Engineer: The target is a copper ion binding protein from Cytophagales.

Target sequence: MIDLKVSDWPGQSDIFQTVEFQTIELPVKGMTCSGCESHVTHAVGELAGVKEVKASYEKGNAIVKYDPDKVEKDKIVEAINKTGYKVVEKPNNQ

Starting binder: SPSSMTIDELVAKFEADIDKAVRAGNREAIDSVYRAFLFFAKKKPEADAKRGIDRFNDIIDAKMNS

Analyst: The structures and binding effects here may be plausible, but all are computed and none is measured.

Engineer: The first design puts S1L in the binder's opening loop and R35F/K43R in helix 2. What do the old residues touch?

Analyst: That is unknown, because the starting binder has no reliable placement on the target. The design ranks lower and finds no convincing position either, so contacts cannot explain the drop. The starting sequence remains our reference, the best design so far.

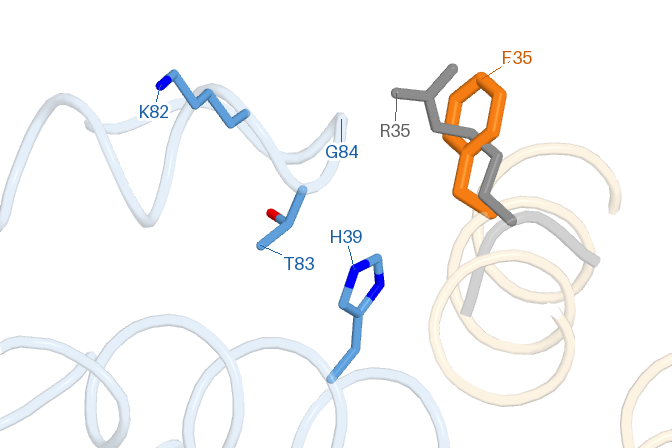
Binder swap R35F is shown with target H39, K82, T83 and G84, with the old side chain gray, the new one orange and target residues blue. Only one of the repeated predictions is pictured each time, with dashes for its possible hydrogen bonds; a bond that most other predictions lack is treated as absent in the text.

Engineer: What about P2R/D17S, in the opening loop and helix 1, again with no known contacts?

Analyst: The pair is disfavored by the calculation. It makes the binder more positive, but the docking stays uncertain and I cannot tie the result to either swap.

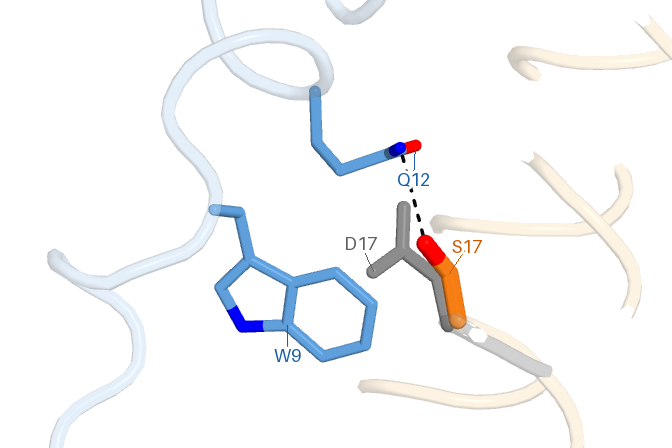
D17S is shown with target W9 and Q12, with the old binder overlaid on the new pose.

Engineer: F14Y/A29L/A36Y enlarges one residue in helix 1 and two in helix 2, none with an established partner. What happens?

Analyst: Predicted affinity falls. The added bulk produces no dependable interface, and all three swaps are dropped.

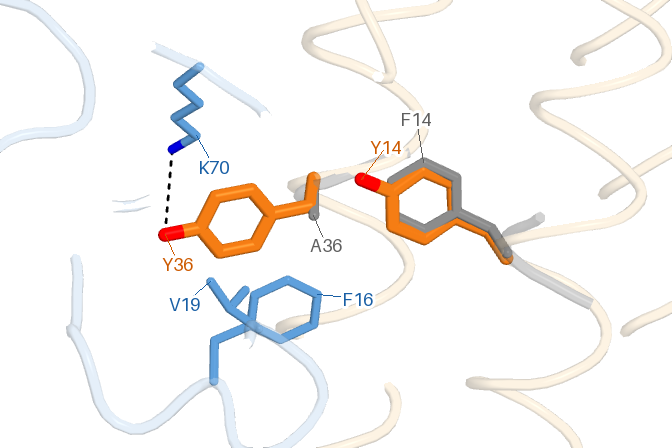
A36Y and F14Y are shown with target F16, V19 and K70, with the old binder overlaid on the new pose.

Engineer: And F39M alone, trading a helix 2 ring with no assigned contacts for a flexible chain?

Analyst: It is inferior by the score. Neither version settles on the target, so the structures offer no reason.

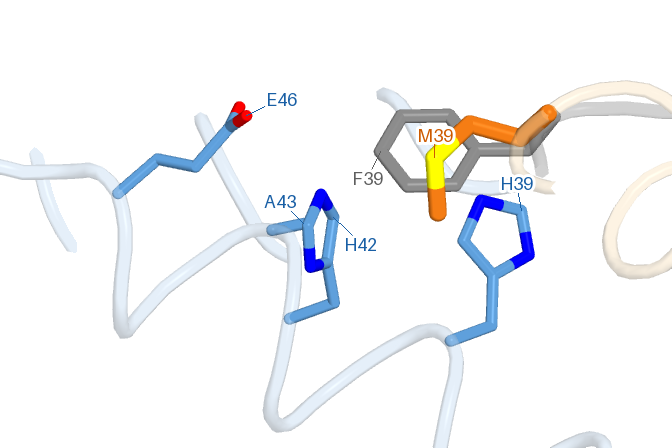
F39M is shown with target H39, H42, A43 and E46.

Engineer: S32P/F39Y changes that same residue and a serine earlier in helix 2, also without known contacts. How does it compare?

Analyst: It ranks higher and becomes the reference, now with a credible interface. Binder P32 rests against target T32 and makes a backbone hydrogen bond to target Y85. Binder Y39 lies against target H39, H42 and A43, and hydrogen bonds to E46 and the backbone of A43.

Proline may stiffen the early part of the helix, while tyrosine adds a hydroxyl that phenylalanine lacks. The swaps arrive together, so neither gets sole credit.

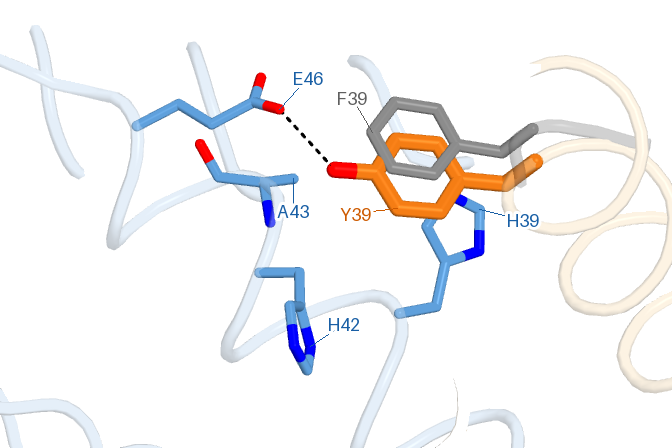
F39Y is shown with target H39, H42, A43 and E46.

Engineer: Binder R35, in helix 2, now leans on target H39 and G84. What does R35L do?

Analyst: Predicted affinity rises, and L35 joins the reference. It keeps only the contact with target G84. Glycine has no side chain, so a compact nonpolar group may cover that spot more comfortably than a long, charged arginine.

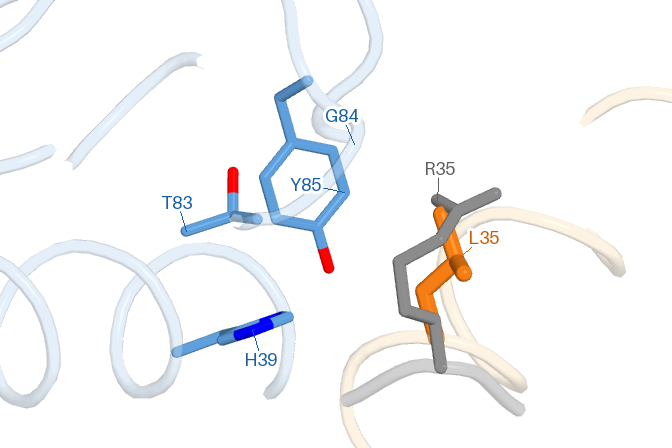
R35L is shown with target H39, T83, G84 and Y85.

Engineer: Suppose that leucine on target G84 becomes histidine, L35H?

Analyst: The design is strongly disfavored by the calculation. Binder H35 loses G84 and only grazes target H39. A flat, polar ring probably cannot reproduce leucine's fit, so L35 stays.

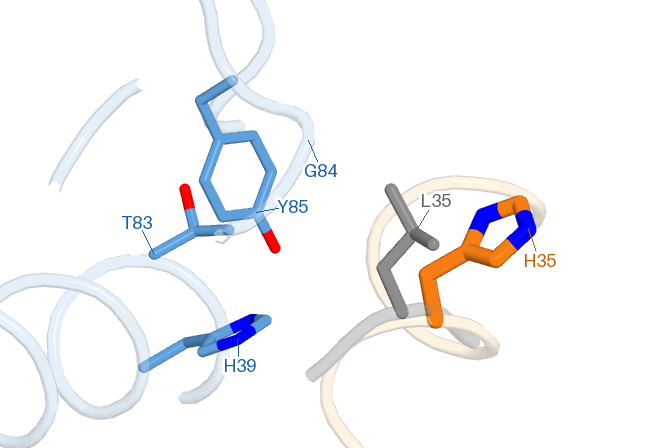
L35H is shown with target H39, T83, G84 and Y85.

Engineer: Binder A29, in helix 2, touches target T32 and forms a backbone hydrogen bond with it. How does A29N fare?

Analyst: It ranks about level, and the reference keeps alanine. Asparagine preserves both interactions and adds none. The hydrogen bond uses the backbone, which may be why the new amide matters so little.

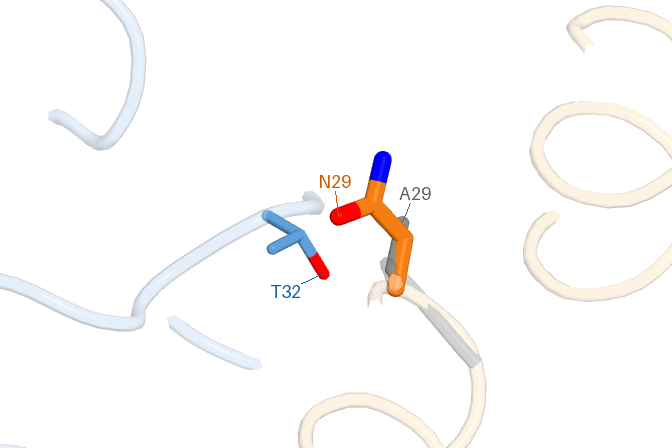
A29N is shown with target T32.

Engineer: Binder D17, in helix 1, sits against target C33. D17E keeps the charge and adds one methylene. What is the result?

Analyst: Predicted affinity falls sharply, and the binder no longer has a reliable placement. With the charge unchanged, length is the likely issue: aspartate may fit close to this target loop where glutamate overshoots.

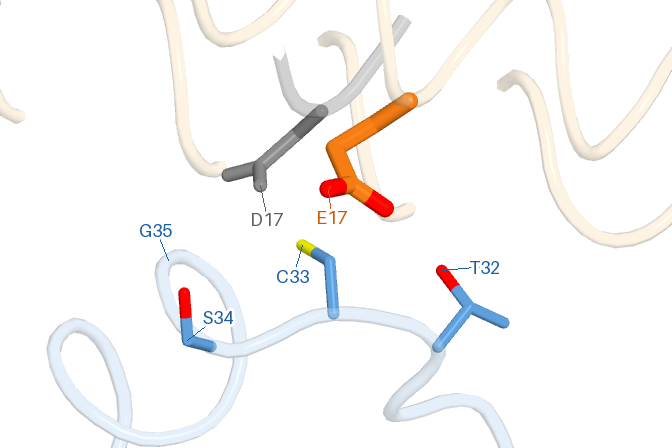
D17E is shown with target T32, C33, S34 and G35.

Engineer: Next is L35E/Y39T. Binder L35 covers target G84, while Y39 contacts target H39, H42 and A43 and hydrogen bonds to E46.

Analyst: That design is far inferior by the score, with no trustworthy docking left. Glutamate puts a charge where leucine packed, and threonine is probably too short to replace tyrosine's ring and distant hydroxyl. Either swap, or both, could be responsible.

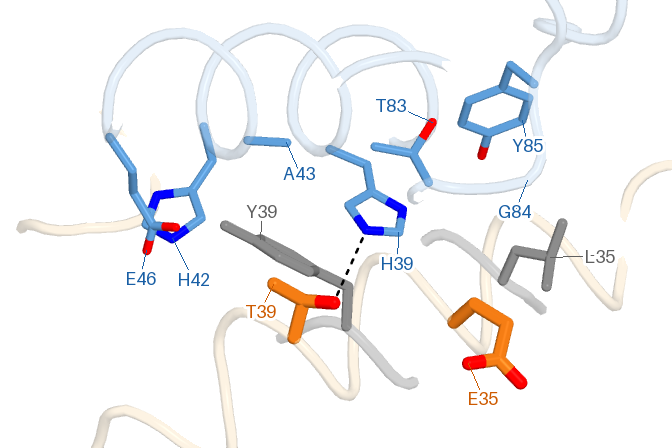
Y39T and L35E are shown with target H39, H42, A43, E46, T83, G84 and Y85.

Engineer: Back at binder A29, with its packing and backbone bond to target T32, what about A29I?

Analyst: It ranks lower. Both interactions survive, so the contacts do not account for it. Isoleucine branches right beside the backbone, unlike alanine or asparagine, and may sit less easily in this part of the helix.

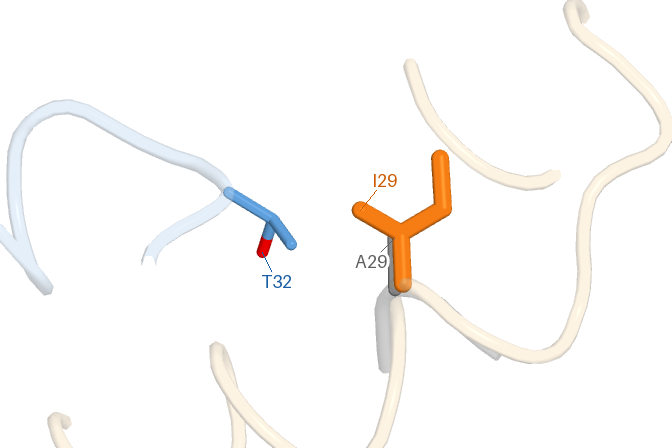
A29I is shown with target T32.

Engineer: Consider S3Q/F14W/L35Q. Binder S3, in the opening loop, brushes target H42. F14 in helix 1 lies on target G35, and L35 on target G84.

Analyst: Predicted affinity falls steeply, and the binder's position becomes uncertain. Both contacts with target glycines are altered at once. Tryptophan may be too large for one and glutamine too polar for the other, though no swap is isolated.

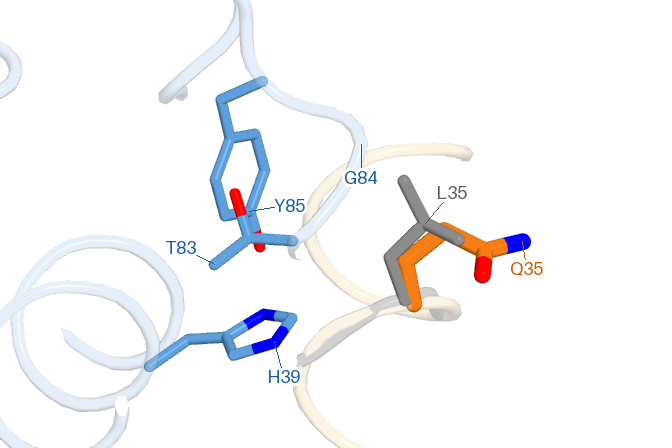
L35Q is shown with target H39, T83, G84 and Y85, with the variant overlaid on the earlier design's pose.

Engineer: And P2A/F14M/D17T? Binder P2 touches target S38, F14 touches target G35, and D17 touches target C33.

Analyst: The calculation disfavors it heavily and yields no dependable pose. The design gives up a rigid proline, a flat ring and a short carboxylate together. The change at binder position 17 is a plausible culprit, given D17E, but the others may contribute.

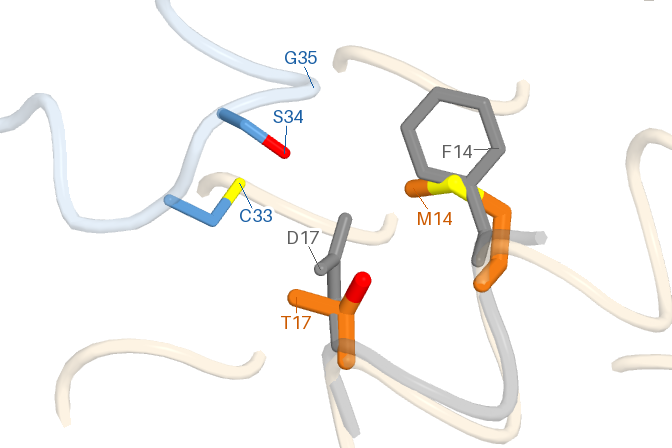
D17T and F14M are shown with target C33, S34 and G35, with the variant overlaid on the earlier design's pose.

Engineer: In the reference, binder P32 nestles against target G30 and T32, with its backbone bond to Y85. What does P32N give?

Analyst: It ranks far lower, and the binder loses its defined placement. Asparagine still has a backbone to bond with, so the result suggests that proline's ring matters, through its packing, its rigidity or both.

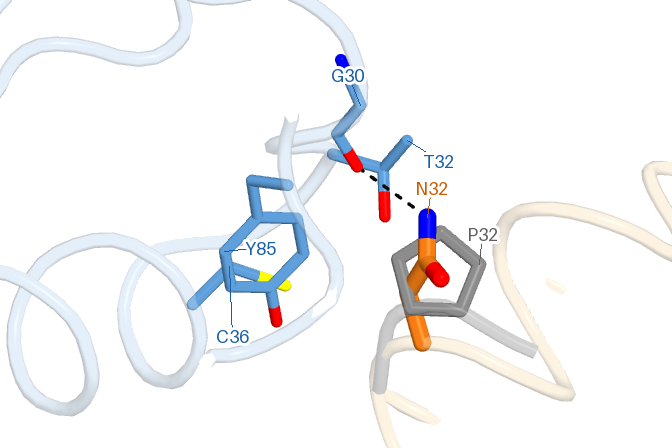
P32N is shown with target G30, T32, C36 and Y85.

Engineer: Binder A36, in helix 2, rests on target H39. How does adding a hydroxyl with A36S turn out?

Analyst: It is inferior by the score. Serine keeps the packing and hydrogen bonds to target H39 and Y85, and binder K43 gains contact with target H42. However, binder Y39 loses its hydrogen bond to target E46. The new bonds may not repay that loss and the cost of taking a hydroxyl out of water. A36 stays.

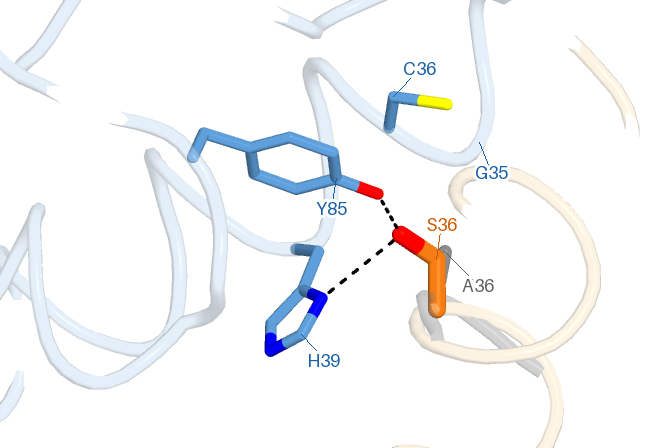
A36S is shown with target G35, C36, H39 and Y85.

Engineer: Now S3P/K13A/I60V. Binder S3 only skims target H42, K13 in helix 1 only skims target S34, and I60 in helix 3 has no lasting target contact.

Analyst: Predicted affinity rises substantially, and all three swaps enter the reference. Binder P3 packs against target H42, while A13 and V60 make no persistent contact. Elsewhere, binder K20 gains a hydrogen bond to the backbone of target T32, and binder A36 gains contact with target G35. Binder P2 leaves target S38, and binder A29 loses both interactions with target T32.

Proline may steady the loop against the histidine ring, and the binder seems to settle a little differently. The gain cannot be assigned to one swap.

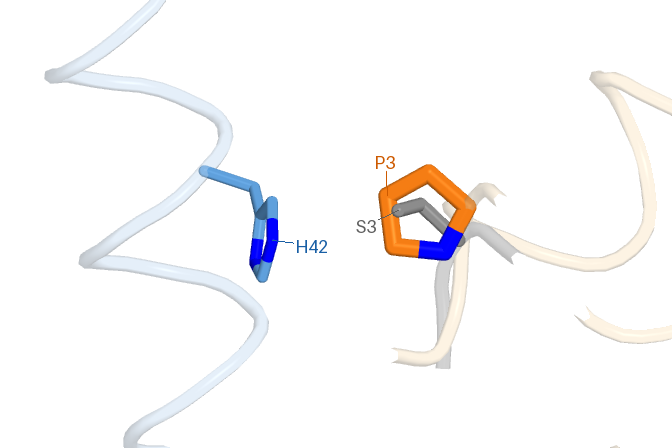
S3P is shown with target H42.

Engineer: What about D17Y/L35G/A36T? Binder D17 now touches target C33 and hydrogen bonds to the backbone of target G35. Binder L35 covers target G84 and Y85, and A36 meets target G35 and H39.

Analyst: The design is far inferior by the score and has no convincing docking. Tyrosine and threonine may crowd close contacts, while glycine removes leucine's packing and can loosen a helix. Their separate effects are unknown.

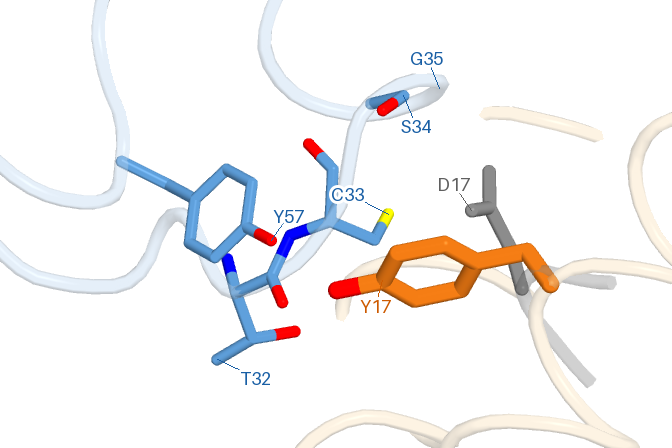
D17Y is shown with target T32, C33, S34, G35 and Y57, with the variant overlaid on the earlier design's pose.

Engineer: And P3E/P32S? Binder P3 lies on target H42, and P32 lies on target T32 with a backbone bond to Y85.

Analyst: Predicted affinity falls a long way, so both prolines stay. Binder E3 touches and hydrogen bonds to target H42. Binder S32 keeps the backbone bond to target Y85, packs against it, and hydrogen bonds to T32 and the backbone of G30. Binder A29 also regains contact with target T32.

However, binder D17 and K20 lose their hydrogen bonds to the target's backbone, and binder A36 leaves target G35. The new polar contacts probably fail to offset those losses and the added flexibility, though the two swaps cannot be separated.

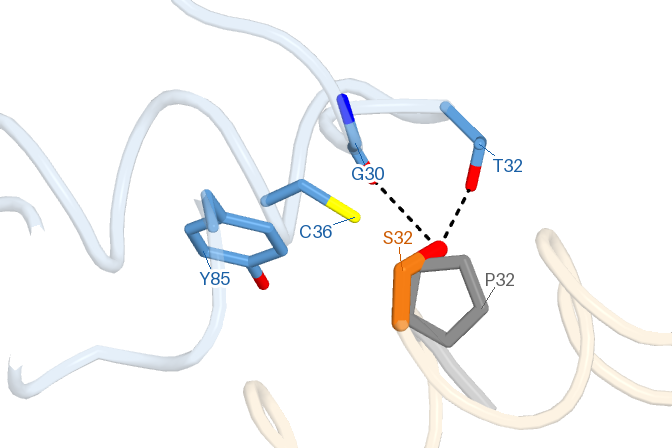
P32S is shown with target G30, T32, C36 and Y85.

Engineer: Which design comes out best overall?

Analyst: The one carrying S3P/K13A/S32P/R35L/F39Y/I60V, which ranks far higher than the start and has a confidently predicted interface.

Final binder: SPPSMTIDELVAAFEADIDKAVRAGNREAIDPVYLAFLYFAKKKPEADAKRGIDRFNDIVDAKMNS

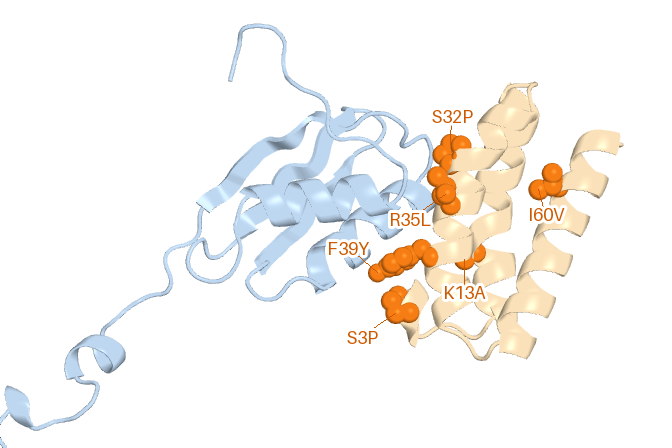
The whole final complex is shown with the target pale blue, the binder pale orange and the side chains that differ from the start as orange spheres.

Engineer: What does this target want from a binder?

Analyst: The predictions favor a close fit along the target helix bearing G35, H39, H42 and E46, and against the loops bearing T32, C33, G84 and Y85.

Binder helix 2 carries most of the interface. The preferred residues are a rigid proline at 32 against target T32, a nonpolar leucine at 35 over target G84 and Y85, a small alanine at 36 beside target G35 and H39, and a tyrosine at 39 that lies along the histidines and reaches target E46. Single swaps support the first three, while tyrosine is only tested alongside other changes. Binder V33 also touches target C33, F40 lies on target S38, H39 and H42, and K43 forms a salt bridge with target E46, though their individual contributions are untested.

From helix 1, the modelled interface uses binder F14 on target G35, a short aspartate at 17 beside target C33 and G35, and K20 bonded to the backbone of target T32. In the opening loop, binder P3 rests on target H42.

The predictions argue against lengthening binder D17, putting isoleucine at 29, or placing polar side chains at 32, 35 or 36. Extra hydrogen bonds do not ensure higher predicted affinity here, especially when existing contacts are lost in exchange.